Changing a nanobody against a Bermanella GST N-terminal domain-containing protein

The target is a GST N-terminal domain-containing protein from Bermanella.

Target sequence: MEKVASGLTLYVSDTCPYCTKVKKQVKHLNIPLTIKNLDRCHIYQKELLSGGGKAQVPCLKIDRSKGVEWVYRSEQIANYMDKKFQPKAKQRQLERASG

Starting nanobody, numbered sequentially along the chain: EVQLVESGGGLVQPGGSLRLSCVGSGRLDSSYNVGWYRQAPGQEPEFLARITSRGRLYYADSVKGRFTISRDLAKSTVYLQMDYLKPEDTAVYYCNAINMRNYEYAWGQGTQVTVSS

A model of the two together, with the target as the first chain:
Amino acid sequence: MEKVASGLTLYVSDTCPYCTKVKKQVKHLNIPLTIKNLDRCHIYQKELLSGGGKAQVPCLKIDRSKGVEWVYRSEQIANYMDKKFQPKAKQRQLERASG
Amino acid sequence: EVQLVESGGGLVQPGGSLRLSCVGSGRLDSSYNVGWYRQAPGQEPEFLARITSRGRLYYADSVKGRFTISRDLAKSTVYLQMDYLKPEDTAVYYCNAINMRNYEYAWGQGTQVTVSS
């Protein structure tokens, strides 16, 4: 059963190791999002090119009330997901360790 | 951005052979994983074969022994040799490529293969 949409779509390919890493983070944080695998549908490559400006994976599409944001770098995607979905207690532990 | 063009499709009798070509507008050098897929109407693309940036070859069980993928770096071309074709092989055949340095992704436009007596 599909959960309430998060406004997030992750574009991936099975042969991309950064895509695999980001997908594991999605599972770990239990993030409700749509995965669009470019290997399975030609239209997804066109969506990346026309919407975000380049057909490159991984890419996180963020639907906001004021528009759409396209995040292409796996590190930036990971940071966004940690900040938005990581539990509060775990964030405090991470901030203390860097401290 | 690399652009891909497939060619070599057509009408062939059962038991016949075809060689498909996937030509890149830029170099399809050792930075690219290149794959062949086919798609029947209303279905997802079916993976057939891949040649990786390191030169490893992979084949789907459904075509192993009949299809052979190869690469000619000088011509920026990847081939799919298809032997002993069956009516079930009828589909639009596509190549794709992913650049293993920057993960740029491209599909070709497809070439029709029809196997019919």
């Amino acid at each position: 059963m599909e959960k309430v949409a998060s406004g997030l779509t992750l574009y991936v390919s099975d042969t991309c190791p950064y895509c695999t890493k980001v997908k594991k983070q999605v599972k770990h944080l239990n993030i409700p999002l749509t995965i669009k695998n470019l290997d399975r549908c030609h239209i997804y490559q066109k969506e990346l090119l026309s919407g975000g400006g380049k057909a490159q994976v991984p890419c996180l599409k963020i639907d906001r009330s004021k528009g759409v944001e396209w995040v292409y770098r796996s590190e930036q995607i990971a940071n966004y997901m940690d900040k938005k979905f990581q539990p509060k207690a775990k964030q405090r532990q991470l901030e203390r360790a860097s401290g | 951005e690399v652009q891909l063009v497939e060619s070599g499709g057509g009408l062939v009798q059962p038991g016949g052979s075809l060689r498909l070509s996937c030509v890149g507008s830029g170099r399809l050098d050792s930075s690219y994983n290149v794959g062949w897929y086919r798609q029947a109407p209303g279905q997802e693309p079916e993976f057939l074969a891949r040649i990786t940036s390191r030169g490893r070859l992979y084949y789907a069980d459904s075509v192993k022994g009949r299809f052979t993928i190869s690469r000619d770096l000088a011509k920026s071309t990847v081939y799919l040799q298809m032997d002993y074709l069956k009516p079930e092989d009828t589909a639009v055949y596509y190549c794709n490529a992913i650049n293993m340095r920057n993960y740029e992704y491209a599909w070709g436009q497809g070439t029709q293969v029809t196997v019919s007596s």

All structures and binding effects described here are predicted, and none has been measured.

Is predicted binding to the target lower or higher after Y103F/E104R/Y105F in the binder's CDR3 loop?

Result: Much lower. In the parent sequence, Y103 lies against target C16, P17, Y18 and V57, while Y105 touches target S13 and hydrogen-bonds to L38, D39 and A55. Binder E104 only grazes the target. The variant removes both tyrosine hydroxyls, reverses the charge between them and cannot be placed reliably, so no single change can be blamed.

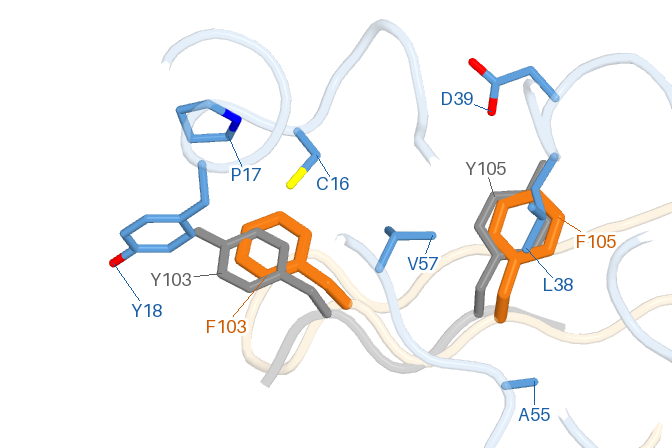
Y103F and Y105F beside target C16, P17, Y18, L38 and D39, with old side chains gray, new ones orange and target residues blue. The close-ups each come from a single predicted structure, whose polar contacts are dashed; a bond that most other predictions lack is treated as absent in the text.

Is predicted binding gained or reduced with N99D in CDR3?

Result: Greatly reduced. Binder N99 has no lasting contact with the target, yet replacing its neutral amide with a charged carboxylate leaves no dependable model of the complex. The contacts do not explain this loss.

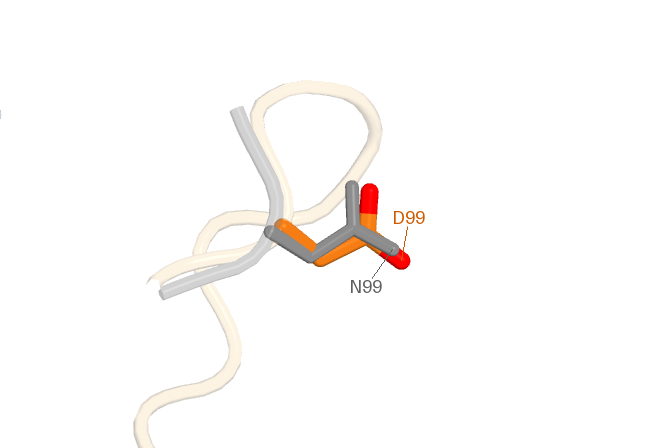
N99D, with no target residue near enough to be drawn.

Would the I98L variant, also in CDR3, be a stronger or a weaker candidate for binding?

Result: Stronger, the prediction suggests. Isoleucine only brushes target S13, T15, C16 and V57, whereas leucine settles against C16. The two have the same size but branch at different carbons, so the gain probably comes from shape. I98L joins the parent sequence.

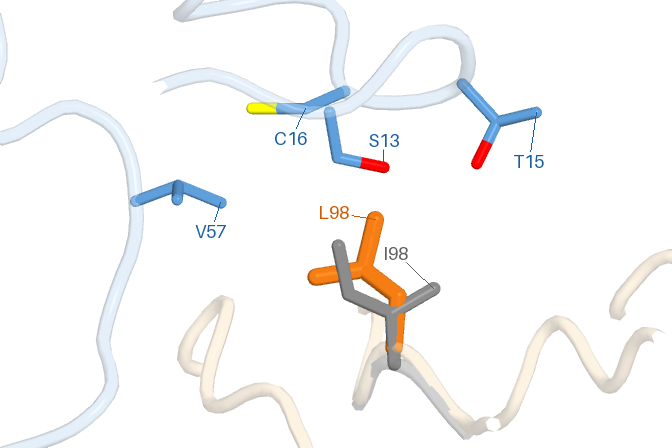
I98L near target S13, T15, C16 and V57.

How does predicted binding shift, if at all, with Y105G?

Result: It shifts sharply downward. The parent's tyrosine rests against target S13, L38 and Q45, and its backbone pairs with that of target A55. Glycine has no side chain to fill this space and makes the loop more flexible, either of which could explain why no reliable bound arrangement emerges.

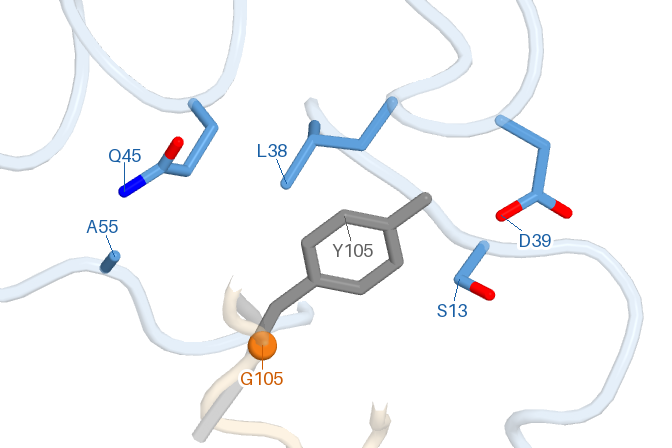
Y105G laid onto the parent's pose, with target S13, L38, D39, Q45 and A55.

Is the R50Y/M100K/N102D variant expected to bind more tightly than the parent sequence?

Result: No; predicted binding is far weaker. Binder R50, in CDR2, normally meets target T15. In CDR3, M100 leans on target P17, and N102 makes a backbone hydrogen bond to target Q56. Each change alters a charge at the interface, but the variant's placement is uncertain and their effects cannot be separated.

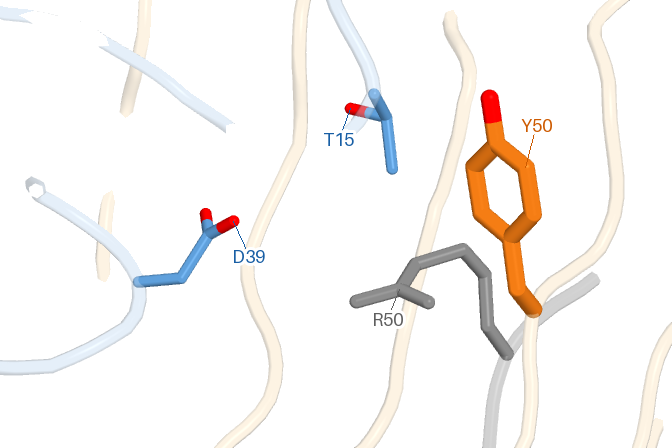
R50Y with target T15 and D39.

If we introduce M100V/Y103W/Y105W, does predicted binding go down?

Result: Yes, it drops steeply. Valine shortens the side chain that reaches target P17, while tryptophans enlarge the rings beside target Y18 and L38. Crowding is a plausible cause, though there is no trustworthy complex in which to check it.

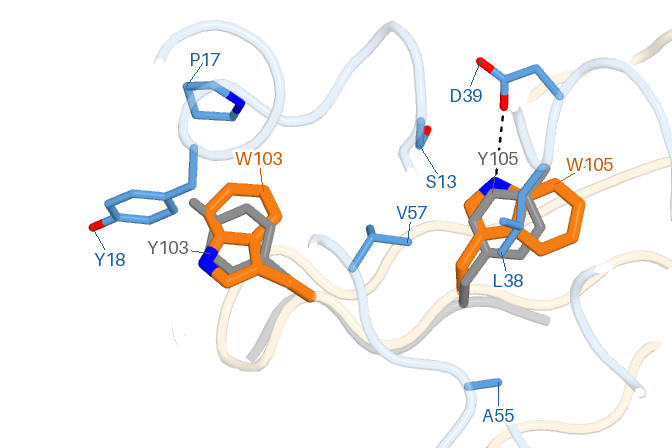
Y103W and Y105W among target S13, P17, Y18, L38 and D39.

Is modelled binding lower or higher after Y105K?

Result: Much lower. Lysine keeps the tyrosine's contact with target L38 and its backbone bond to A55, and it forms a salt bridge with target D39 and a hydrogen bond to S13. Binder N96, L98 and E104 gain contacts too, so the contacts alone do not account for the loss. Perhaps a flexible chain fills the site less well than a ring, and the salt bridge fails to repay the cost of taking a charge out of water.

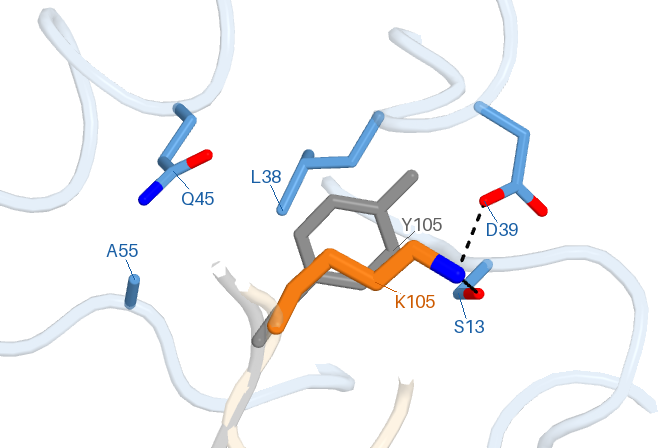
Y105K beside target S13, L38, D39, Q45 and A55.

Is computed binding gained or reduced with L98P/Y103R/Y105M?

Result: Greatly reduced. The binder adopts a different pose, in which P98 meets target K27 instead of C16. Binder R103 merely skims target D14, and M105 skims target V26 and K27. The backbone bonds to target V57 and A55 are gone. Losing both rings while proline constrains the loop may leave CDR3 unable to fit its original site.

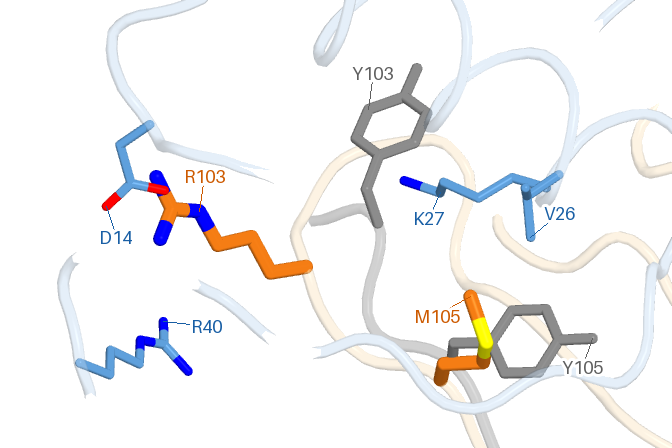
Y103R and Y105M with target D14, V26, K27 and R40, the old binder laid onto the new pose.

Would the Y105F variant be a stronger or a weaker candidate for binding?

Result: Stronger, according to the prediction. Phenylalanine gives up the tyrosine's hydrogen bonds to target L38 and D39, but it sits against S13, L38 and D39 and keeps the backbone bond to target A55. Meanwhile, binder Y37 and N96 gain hydrogen bonds to target D39. The hydroxyl thus appears dispensable when the ring stays and other residues satisfy the aspartate. Y105F is carried forward with I98L.

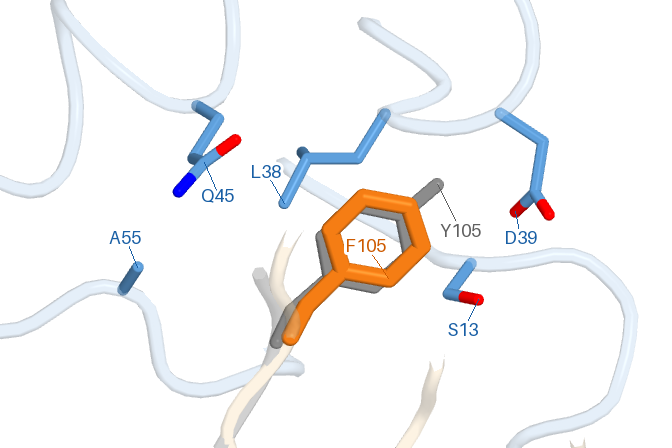
Y105F with target S13, L38, D39, Q45 and A55.

How does expected binding shift, if at all, with Y103D?

Result: It shifts far downward. Binder Y103 covers target P17, Y18 and V57 and pairs its backbone with that of V57. A short, charged aspartate is probably a poor match for this largely nonpolar patch, and the variant finds no convincing position on the target.

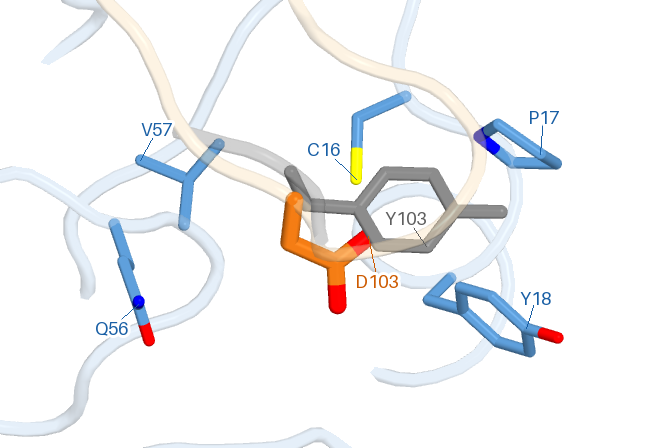
Y103D near target C16, P17, Y18, Q56 and V57.

Is the Y103F/E104H/F105M variant predicted to bind more tightly than the parent sequence?

Result: No; modelled binding is far weaker. In the parent, this stretch runs from target P17 and Y18 past Q56 to L38 and D39. The variant loses a hydroxyl at 103, a negative charge at 104 and a ring at 105. Its bound structure is too uncertain to show which loss matters.

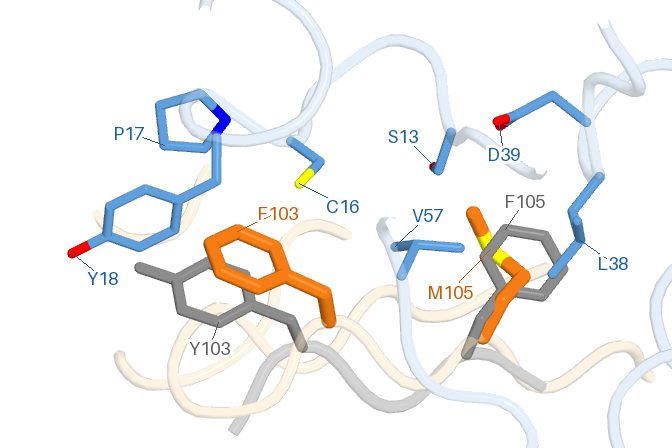
Y103F and F105M laid onto the parent's pose, with target P17, Y18, L38, D39 and V57.

If we introduce F105H, does predicted binding go down?

Result: No, it holds about steady. Histidine keeps a flat ring against target L38 and the backbone bond to A55, and it adds hydrogen bonds to target D39 and Q45. Binder Q39 gains a bond to target H42, while binder Y37 and W107 lose theirs to target D39 and Q45, respectively. These exchanges may roughly cancel, and the parent sequence keeps F105.

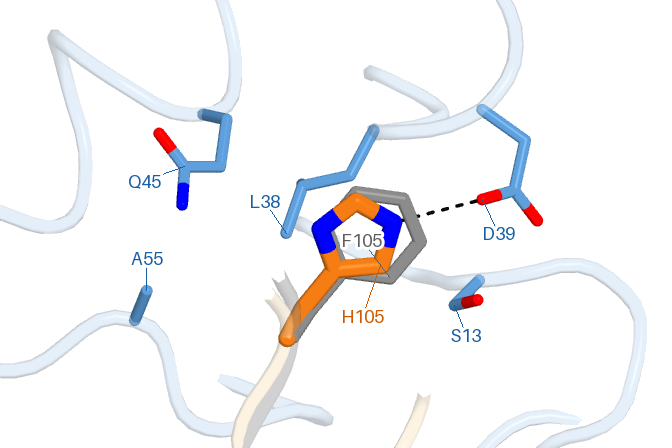
F105H beside target S13, L38, D39, Q45 and A55.

Is predicted binding lower or higher after Y103D/F105G/A106M?

Result: Much lower. The variant removes the rings that face target Y18 and L38, and enlarges binder A106, which only just reaches target Q45. No reliable complex results. Aspartate at 103 and glycine at 105 are each damaging alone, so this says little about methionine at 106.

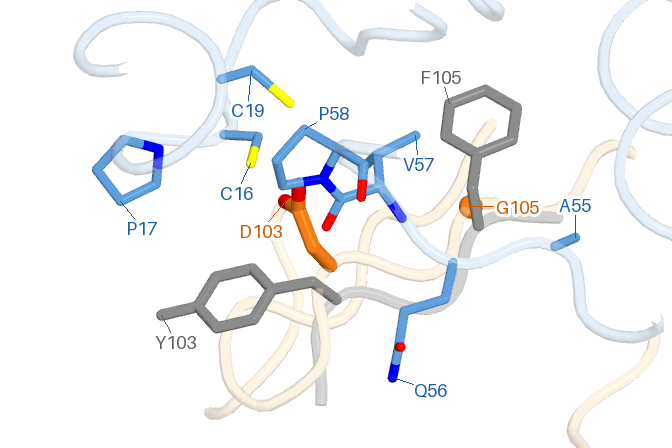
Y103D and F105G laid onto the parent's pose, with target C16, P17, A55, Q56 and V57.

Is modelled binding gained or reduced with N33G/R50Y/Y103W, which spans all three CDRs?

Result: Greatly reduced. In the parent, N33 hydrogen-bonds to target T15, R50 rests on that same threonine, and Y103 covers target P17, Y18 and V57. None of the replacements holds a lasting contact. The binder shifts, and its N96 and F105 also lose hold of target D39, so the disruption extends beyond the changed positions.

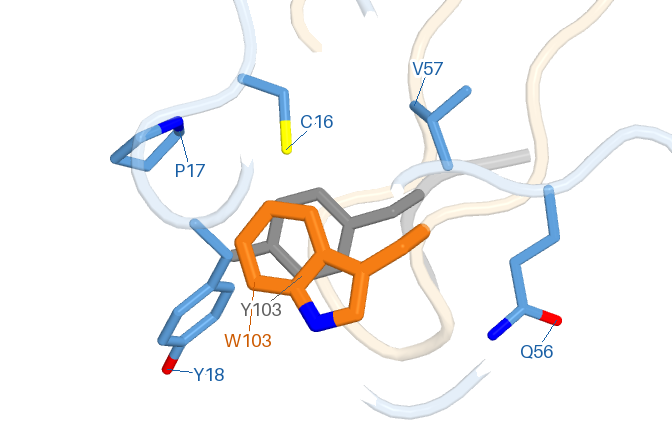
Y103W with target C16, P17, Y18, Q56 and V57.

Would the Y58E/N99D/E104L variant be a stronger or a weaker candidate for binding?

Result: Stronger, as modelled. Binder positions 58, in CDR2, and 99 make no persistent contact before or after. Binder L104 lies against target Q56 as the glutamate does, and an uncharged side chain may sit more comfortably there, but no variant isolates that change. N99D, very harmful alone in the starting sequence, is accommodated here for reasons the contacts do not reveal. All three changes enter the parent sequence.

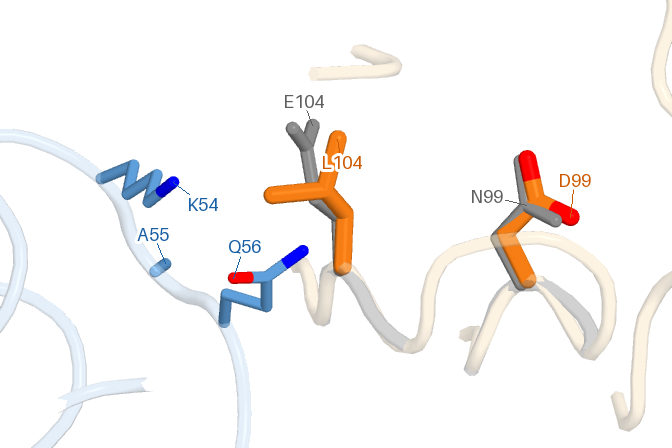
E104L and N99D with target K54, A55 and Q56.

How does computed binding shift, if at all, with F105W?

Result: It shifts sharply downward. Tryptophan keeps the phenylalanine's contacts and also reaches target V57. However, binder L98 loses target C16, and binder Y37 leaves target D39 for R40 and H42. The larger ring seems to fit only at the expense of its neighbors.

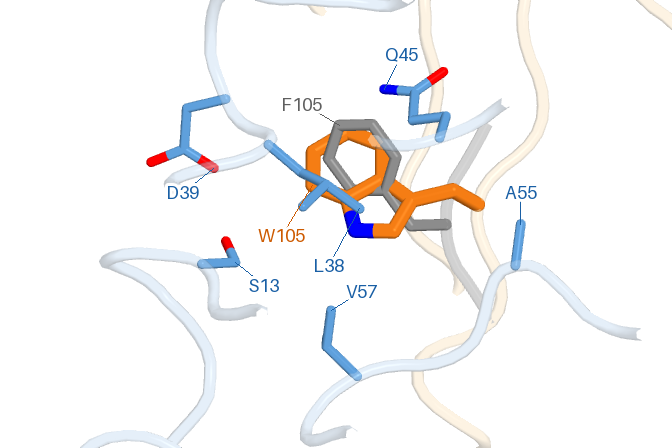
F105W among target S13, L38, D39, Q45, A55 and V57.

Is the L98F variant expected to bind more tightly than the parent sequence?

Result: No; predicted binding is weaker. Phenylalanine still touches target C16 and extends to V57, but binder Y103 loses its packing against target P17 and V57. The two rings probably compete for space that leucine leaves free.

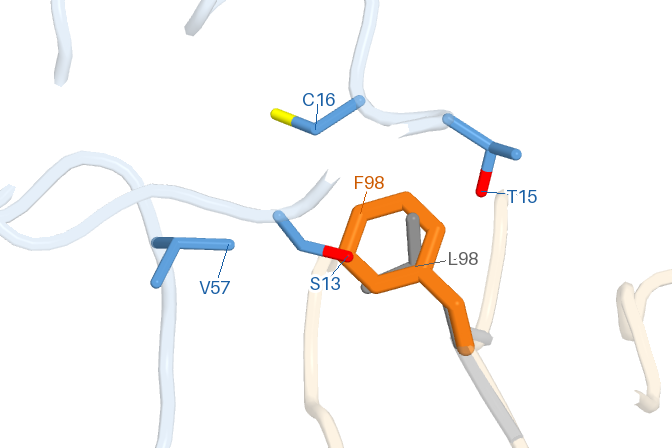
L98F near target S13, T15, C16 and V57.

If we introduce A106Q, does predicted binding go down?

Result: No, it stays about the same. Like alanine, glutamine makes only glancing contact with target Q45, which suggests that the longer side chain neither clashes nor finds a useful partner. The parent sequence keeps A106.

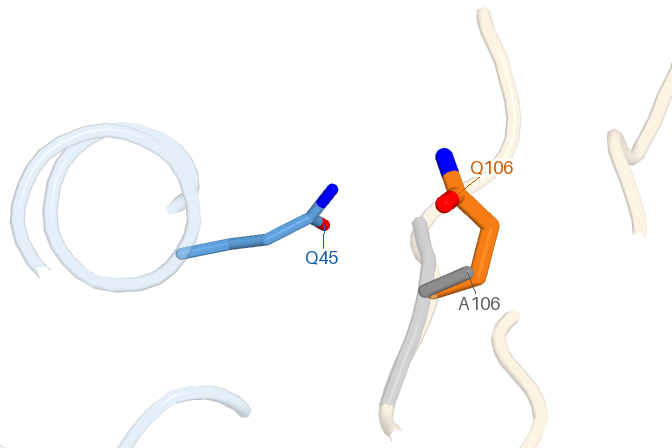
A106Q beside target Q45.

The best design overall carries Y58E/I98L/N99D/E104L/Y105F. It is predicted to bind far better than the starting nanobody, and its interface is modelled with confidence.

Final sequence: EVQLVESGGGLVQPGGSLRLSCVGSGRLDSSYNVGWYRQAPGQEPEFLARITSRGRLEYADSVKGRFTISRDLAKSTVYLQMDYLKPEDTAVYYCNALDMRNYLFAWGQGTQVTVSS

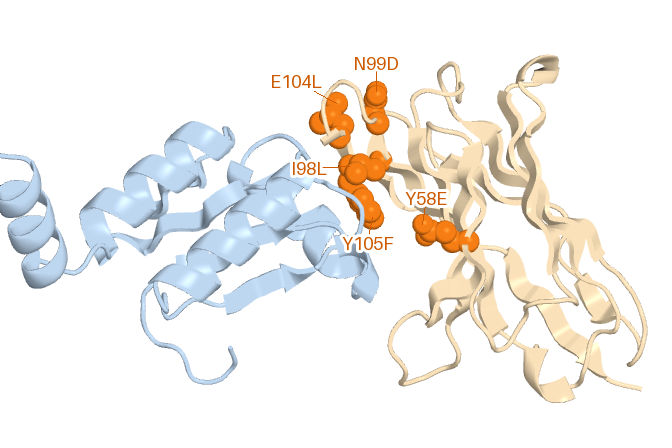
The whole final complex, with the target pale blue, the binder pale orange and the side chains that differ from the start as orange spheres.

The predictions favor a binder whose CDR3 pairs its backbone with target V57 and A55 through positions 103 and 105. At 103 they favor tyrosine, spread over target P17, Y18 and V57. Every variant that replaces it fares far worse, although only aspartate is tested alone. At 105 they favor a modest, flat ring beside target L38 and D39: phenylalanine improves on tyrosine, and histidine does about as well as phenylalanine. At 98, leucine suits target C16 better than isoleucine or phenylalanine. Leucine at 104, against target Q56, is supported only in combination with E58 and D99.

Around this core, the favored design keeps binder N33 and R50 on target T15, M100 on target P17 and N102 on target Q56. The binder's framework also takes part, with Y37, Q39, P45, Y94 and W107 meeting the target between L38 and Q45. The predictions argue against glycine, lysine or tryptophan at binder position 105, aspartate at 103 and extra bulk at 98, where a new contact comes at the cost of a neighbor's fit.